The target is a DUF2577 domain-containing protein from Paenibacillus.

Target sequence: MVQTDKTLQLLKLLAGLGGNPADGLALRIAEVKTTEPDEVTLIMSGTNIALDLDLFETPVDVYPLRVGDRLLVYPLVTMDSGRWAVLAKVTSGKVMATMKSANSLQPDGMAITYNVDRLLIPADFTDVRQLKAGDRVGIAPVVDGDRLKYMILNKY

Starting minibinder sequence: SKKKRLKKLGRILASKMMILGVDTDSQFQELVEAKSKEDARERMREILEEIEKERGPLSEEKFEKGLELAEEFYEVVKELKED

Structure prediction before any mutation:
């Protein structure tokens, strides 16, 4: 439990508060400005600069990205890459969605409607407790093969 | 399309410049308004010198890379303006 001074020194180094902040190695906040189905872009906090999502190494757990989501980001080492790591989504919690049909839904904060090709629907919701338009559900991201899909967790 | 590819390249160059510390709309506006590669390079030199005053010296390698990024950015912006 005596790591506080070393942790503070690491945070100062990461935030660019050490002896050479001009190296640009600082934590930043990026805010989601546009979402699917449009090109996904992030605004770097303190600027009006929008960057494409493909400049970010984004863990599956932060998906879906909704307008206004804030991400903690850090440069990936060299200026030659121009790329950032997404370390966390500050706006955490289960993503809620509204069903548009028995097999389509719209996540809160997004304009896209995901259809069956992007969803994993548990059999319980197709056989016994069929979903209908207007139902509220929780969703979670899942990588299925090489595709990002959204699993329906619960009806609420 | 060519315009989409140029915009993507411009965003890549902007991201690299942000990692060096170029991070205000005014600084990017100066680079967009450059009249030549040489002008872009000189405008970036002034920007990098301001960054050094506030954040400490850049290595010679990073400083020169910043100047080169401004030159590349000038070419991308020039092509976007021509379309």
């Amino acid at each position: 439990m005596v790591q506080t001074d070393k942790t503070l020194q690491l945070l100062k180094l990461l935030a660019g508060l050490g002896g050479n902040p001009a190296d640009g190695l600082a934590l930043r906040i990026a805010e989601v400005k546009t979402t699917e189905p449009d090109e996904v872009t992030l605004i770097m906090s303190g600027t009006n600069i929008a960057l494409d999502l493909d400049l970010f190494e984004t863990p599956v757990d932060v998906y879906p990205l909704r307008v206004g989501d804030r991400l903690l980001v850090y440069p990936l080492v060299t200026m030659d890459s121009g790329r950032w790591a997404v370390l966390a989504k500050v706006t955490s919690g289960k993503v809620m969605a509204t069903m548009k049909s028995a097999n389509s839904l719209q996540p809160d904060g997004m304009a896209i409607t995901y259809n069956v090709d992007r969803l994993l629907i548990p059999a319980d919701f197709t056989d016994v407790r069929q979903l209908k338009a207007g139902d509220r559900v929780g969703i979670a991201p899942v990588v299925d093969g090489d595709r990002l899909k959204y699993m329906i967790l619960n009806k609420y | 399309s060519k315009k989409k590819r140029l915009k993507k390249l411009g965003r890549i160059l902007a991201s690299k410049m942000m990692i060096l510390g170029v991070d205000t709309d005014s600084q990017f506006q100066e680079l967009v308004e450059a009249k030549s590669k040489e002008d872009a390079r000189e405008r970036m030199r002034e920007i990098l010198e301001e960054i050094e005053k506030e954040r400490g010296p850049l290595s010679e390698e990073k400083f020169e890379k910043g100047l080169e990024l401004a030159e590349e950015f000038y070419e991308v912006v020039k092509e976007l303006k021509e379309d």

Nothing here rests on binding measurements; all structures and outcomes are predictions.

Round 1 introduces K16M and R55K into the binder. K16, on helix 1, grazes target residues M79 to G82, while R55, on helix 3, rests against target A22. The pair is predicted to destabilize the complex severely. No reliable binding mode emerges, and the modest original contacts do not explain so large a loss.

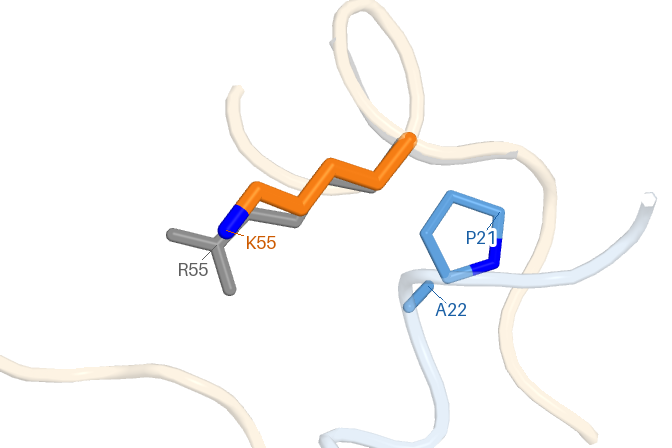
R55K overlaid on the parent pose near target P21 and A22, with the old side chain gray, the new one orange and target residues blue. Each close-up shows one of several predicted models, with close polar atoms joined by dashes; the text goes by what most predictions agree on, which may be fewer bonds.

Round 2 combines K16N with I19F. Binder I19 nestles among target P75, M79, G82 and W84, a helical turn from the lightly engaged K16. The variant underperforms in silico and cannot be placed with confidence. A rigid phenyl ring may fit poorly where isoleucine sat, although K16N could also contribute.

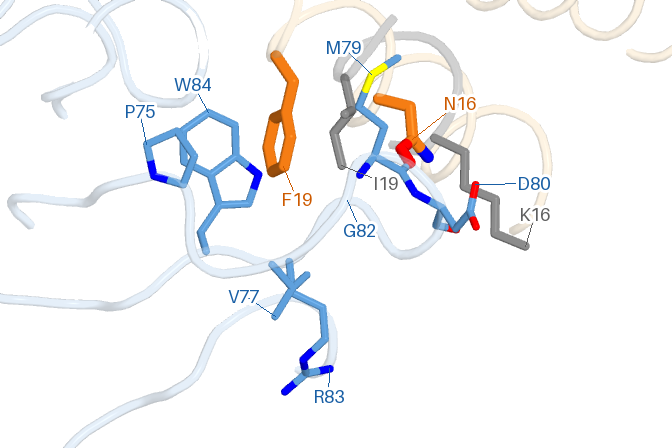
I19F and K16N with target P75, M79, G82 and W84.

Round 3 makes K2R and R11Q on helix 1. K2 has no persistent target contact, and R11 forms a salt bridge with target D52. The result is a predicted gain and becomes the parent sequence. Q11 lies against target L51 and hydrogen-bonds to both the backbone and side chain of D52, while R2 stays unengaged. Binder D25 also gains a backbone hydrogen bond to target G46. Glutamine's amide, both donor and acceptor, may suit this strand better than a charge, though the mutations are not separated here.

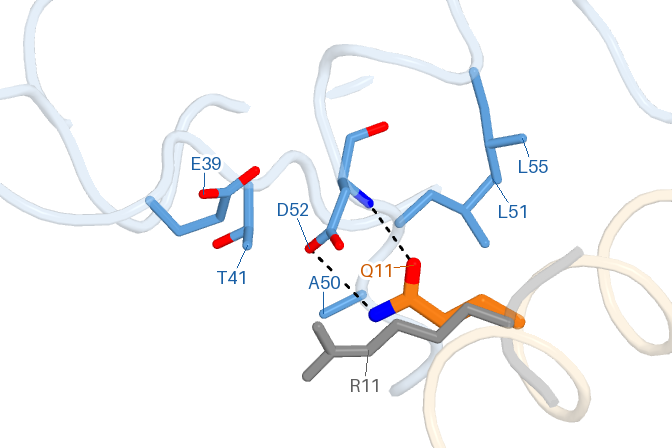
R11Q with target A50, L51 and D52.

Round 4 tests Q11N, shortening the side chain that engages target L51 and D52, and L20Y, replacing a leucine against target M79. The variant is inferior by the score. N11 bonds to the backbone of target A50 and D52 but misses the D52 side chain, which also loses its salt bridge to binder K8. Y20 still meets target M79, so asparagine's shorter reach is a plausible cause.

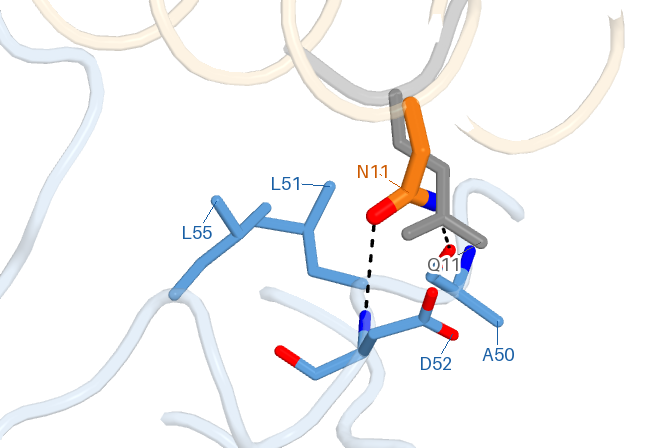
Q11N with target A50, L51 and D52.

Round 5 brings T24N and K65Q. T24, in a binder loop, skims target G46 and T47, and K65, on helix 4, leans on target M79. The pair is predicted to stabilize the complex and is carried forward. N24 remains peripheral and Q65 only brushes target D80, leaving the gain without an evident structural explanation.

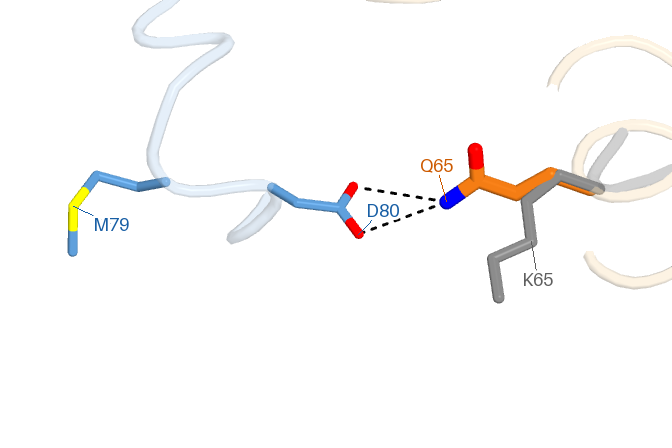
K65Q with target M79 and D80.

Round 6 applies Q11M, D23N, N24G and D25R. In the binder, Q11 bonds to target D52, D23 and N24 lie loosely near target G46, and D25, on helix 2, bonds to target G46 and N48. A large predicted loss follows. M11 keeps only packing contacts, and R25 retains the backbone bond to target G46 but loses the bond to N48. These lost polar interactions may outweigh a new bond from N23 to target R28.

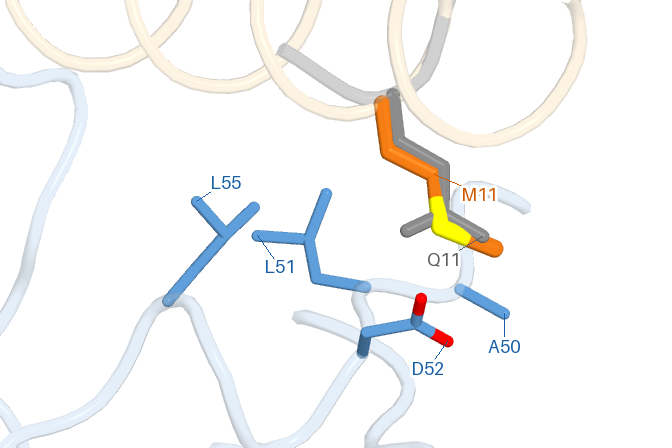
Q11M with target L51 and D52.

Round 7 comprises S15Y, I19H, R55L and Q65K. S15 sits against target L51 and hydrogen-bonds to W84 and the G82 backbone, beside the patch that binder I19 covers. R55 contacts target A22, and Q65 grazes target D80. The variant underperforms badly in silico, with no dependable pose. Tyrosine probably crowds the serine's site, and histidine may be too polar to replace isoleucine.

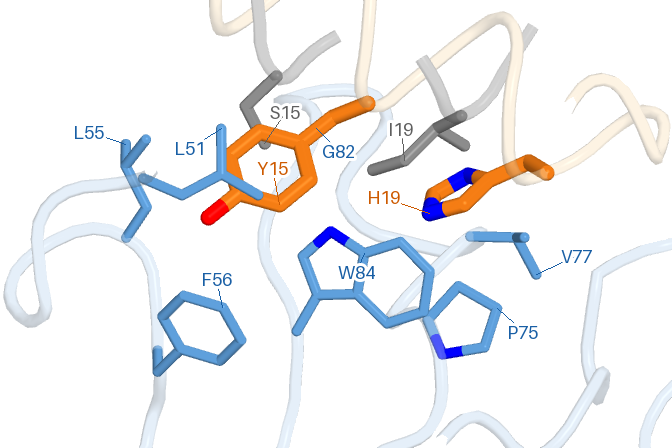
I19H and S15Y with target L51, P75, G82 and W84.

Round 8 joins S15Y with M18A, D25A and G56F. S15 bonds to target G82 and W84, M18 spans target M44, I49, L51 and W84, D25 holds target G46 and N48, and G56 skims target A22. This set is far inferior by the score and yields no trustworthy pose. Crowding at position 15 and lost nonpolar contact at 18 are both plausible, but neither is isolated.

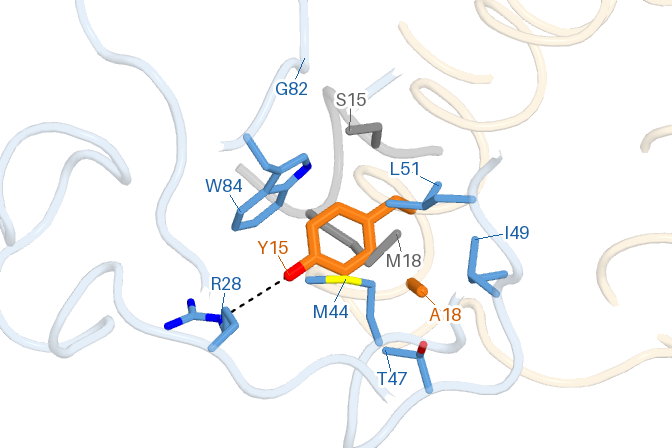
S15Y and M18A with target M44, I49, L51 and W84.

Round 9 makes K8R and M18V. K8 forms salt bridges with target D52 and D54, and M18 covers the nonpolar patch around target I49. The mutations are predicted to destabilize the complex. R8 keeps only the D54 bridge and approaches the positively charged target R83, while V18 no longer reaches target L51. Charge repulsion and the shorter hydrophobic side chain may each carry a cost.

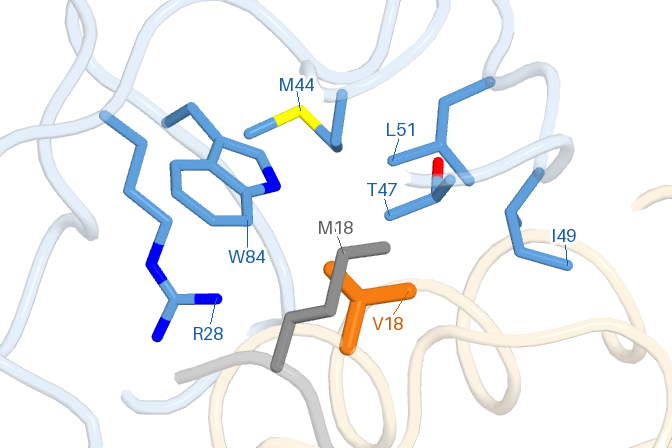
M18V with target M44, I49, L51 and W84.

Round 10 alters helix 1 with Q11K, K16R, M18Y and I19D. Q11 bonds to target D52, K16 touches target S81, and M18 and I19 both meet target W84. The predicted loss is large, and the binder's placement becomes uncertain. Burying aspartate against target P75 and W84 would likely be costly, though the other mutations may share responsibility.

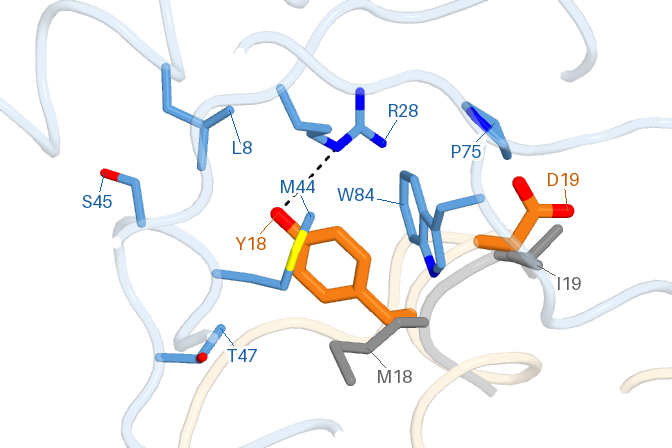
M18Y and I19D with target R28, M44, P75 and W84.

Round 11 introduces K8M, K16Q, N24Q and R55M. K8 pairs with target D52 and D54, K16 meets target S81, N24 grazes target G46 and T47, and R55 contacts target A22. The variant is predicted to destabilize the complex strongly, and no reliable pose is found. Removing three positive charges, particularly the one facing the aspartates, is a possible cause.

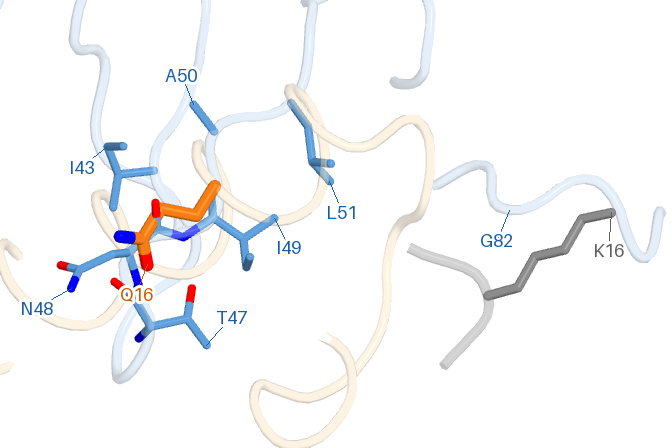
K16Q overlaid on the parent pose, with target I49, L51 and G82.

Round 12 replaces two binder aspartates through D23L and D25S. D23 lightly touches target R28 and the S45 to T47 loop, while D25 bonds to target G46 and N48. The pair underperforms markedly in silico. L23 remains peripheral, and S25 rests on target T47 and N48 without either hydrogen bond. Poorer anchoring to this target loop may account for the loss.

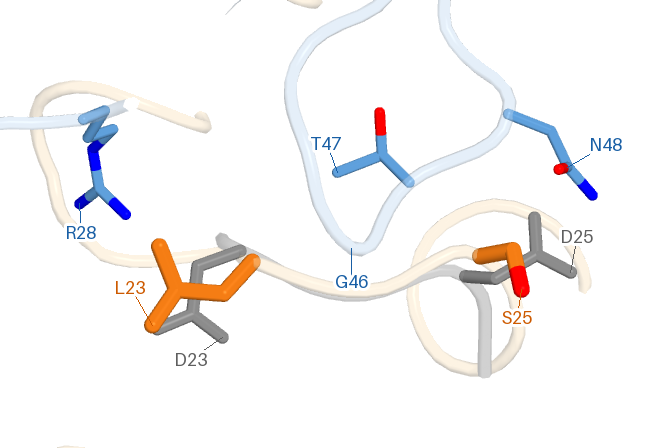
D25S and D23L with target R28, G46, T47 and N48.

Round 13 tests K8R, D23N, N24E and F28I. K8 bridges target D52 and D54, binder D23 and N24 make only glancing contacts, and F28, on helix 2, covers target T47 and I49. By the score, the variant is far inferior. R8 again gives up target D52 and nears R83, while I28 reaches only target I49. N23 bonds to target R28, and E24 has no steady partner. Repulsion and reduced loop coverage may both matter.

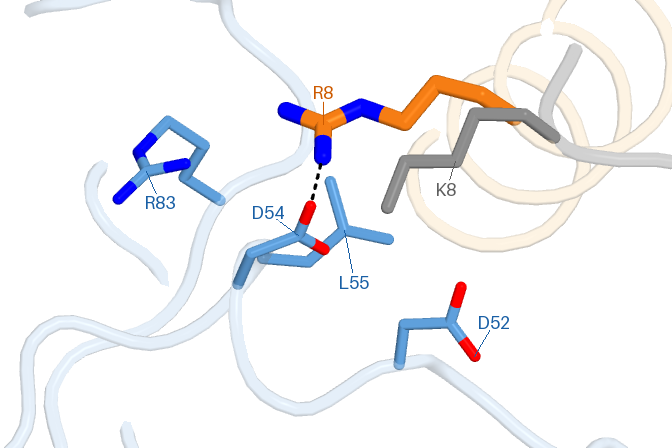
K8R with target D52, D54 and R83.

Round 14 combines K8G, Q11L, I12L and D25S. K8 and Q11 both engage target D52, I12 brushes target L55 and S81, and D25 bonds to target G46 and N48. The outcome is a large predicted loss. G8 makes no lasting contact, both leucines only skim the surface, and S25 keeps just the backbone bond to target G46. The missing polar contacts probably contribute, and glycine may also weaken helix 1.

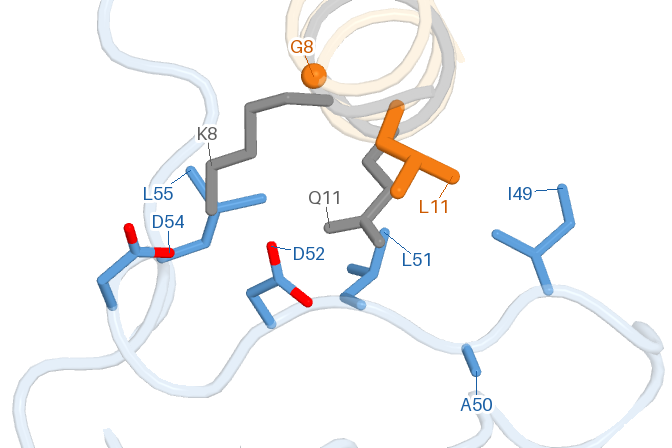
Q11L and K8G with target L51, D52 and D54.

Round 15 makes R55L and Q65K. R55 lies against target A22 and shares a backbone hydrogen bond with it, while Q65 grazes target D80. The variant is about level by the score, so the parent sequence stays. Binder L55 preserves the backbone bond, and K65 gains a salt bridge to target D80 without net benefit. Since both mutations appear in round 7, that loss points to S15Y, I19H or both.

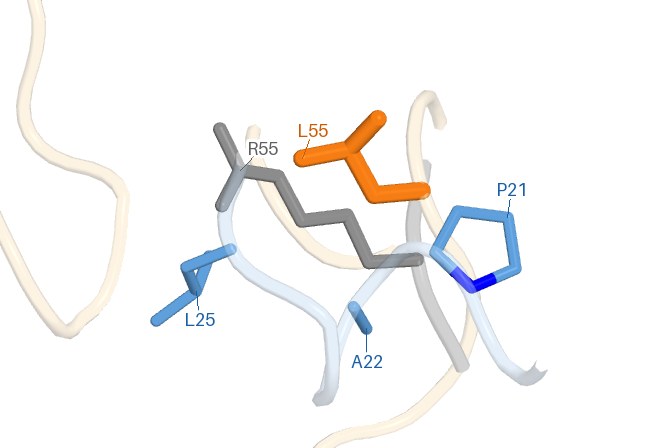
R55L with target P21, A22 and L25.

Round 16 introduces K37R, M44A and R55F on binder helix 3 and F73Y on helix 4. Of the original residues, only R55 steadily contacts the target, at A22. The variant outperforms in silico and becomes the parent sequence. F55 settles against target L25, Y73 brushes target I49, and R37 and A44 remain unengaged. Target R28 gains packing from binder M18 and a hydrogen bond from the V22 backbone. The nonpolar pairing of phenylalanine with leucine may help, although no mutation can be credited alone.

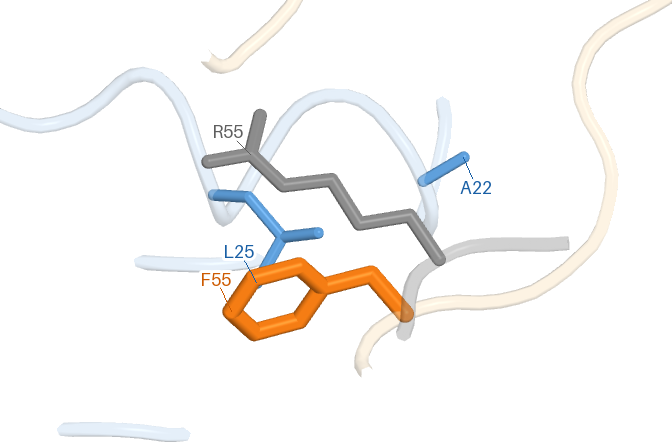
R55F with target A22 and L25.

Round 17 pairs K8Y with Q11R. K8 forms salt bridges with target D52 and D54, and Q11 engages target L51 and D52. A predicted loss results. Y8 trades the bridges for packing on target D52 and a hydrogen bond to D54. R11 bridges to target D52 and bonds to the A50 backbone, but leaves L51 and the D52 backbone. Together with round 3, this suggests a preference for glutamine, though K8Y may also cost something.

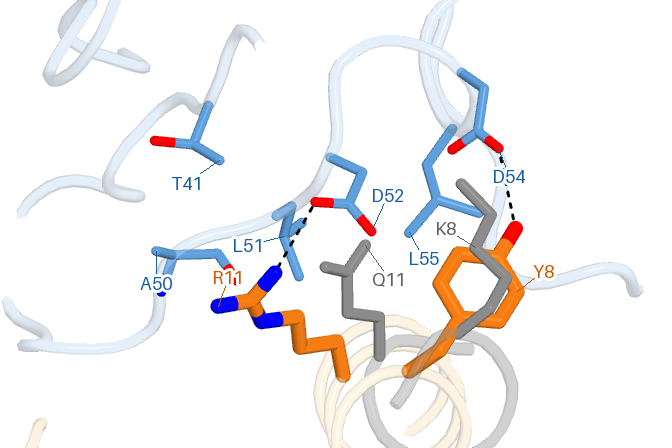
Q11R and K8Y with target A50, L51, D52 and D54.

Round 18 applies K8E, I19M, D25L and F28N. K8 faces target D52 and D54, I19 covers target P75, G82 and W84, and D25 and F28 hold the target's G46 to I49 loop. The set is predicted to destabilize the complex greatly, and the binder shifts. M19 keeps the same partners, but E8 disengages, binder L25 loses both hydrogen bonds, and N28 scarcely reaches target I49. Repulsion between acidic side chains and a loosened loop contact are likely contributors.

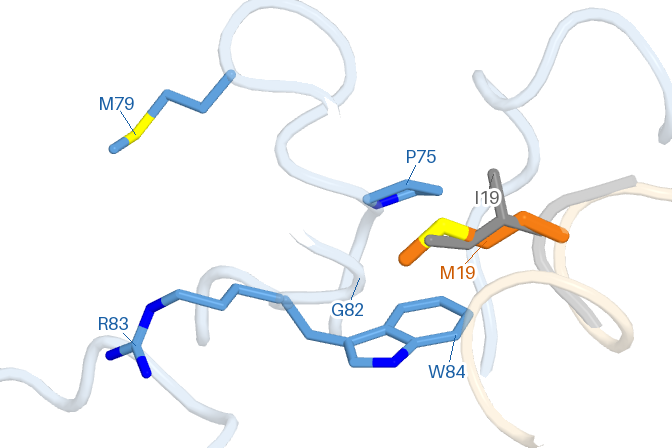
I19M with target P75, G82 and W84.

The best design comes from round 16 and carries K2R, R11Q, T24N, K37R, M44A, R55F, K65Q and F73Y. It is far superior to the start by the score, and its interface is predicted with confidence.

Final sequence: SRKKRLKKLGQILASKMMILGVDNDSQFQELVEAKSREDARERAREILEEIEKEFGPLSEEKFEQGLELAEEYYEVVKELKED

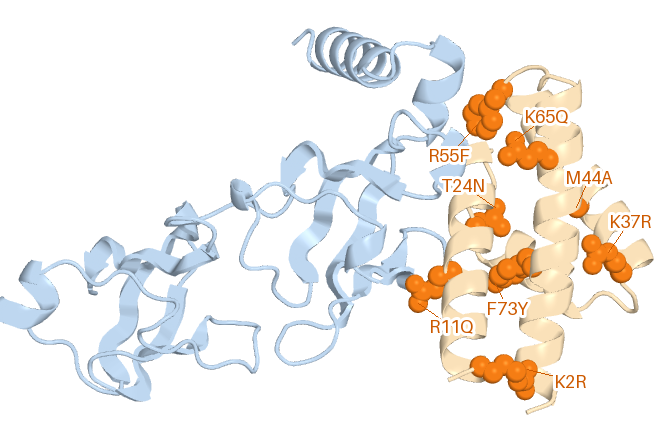
The final complex, with the target pale blue, the binder pale orange and side chains that differ from the start as orange spheres.

The predictions favor an interface built on binder helix 1, though every preference is inferred from combined mutations. They point to lysine at 8 for target D52 and D54, glutamine at 11 for target L51 and D52, and a small hydrogen-bonding serine at 15 for target G82 and W84. Methionine at 18 and isoleucine at 19 supply nonpolar cover around target W84. On helix 2, aspartate at 25 and phenylalanine at 28 hold the target's G46 to I49 loop, while phenylalanine at 55 adds contact with target L25. Every variant replacing binder K16 fares worse, so lysine is the cautious choice there. The predictions disfavor bulk at 15, polar residues at 19, shorter side chains at 18 or 28, arginine at 8 near target R83, and mutations that surrender the salt bridges at 8 or the hydrogen bonds at 11 and 25.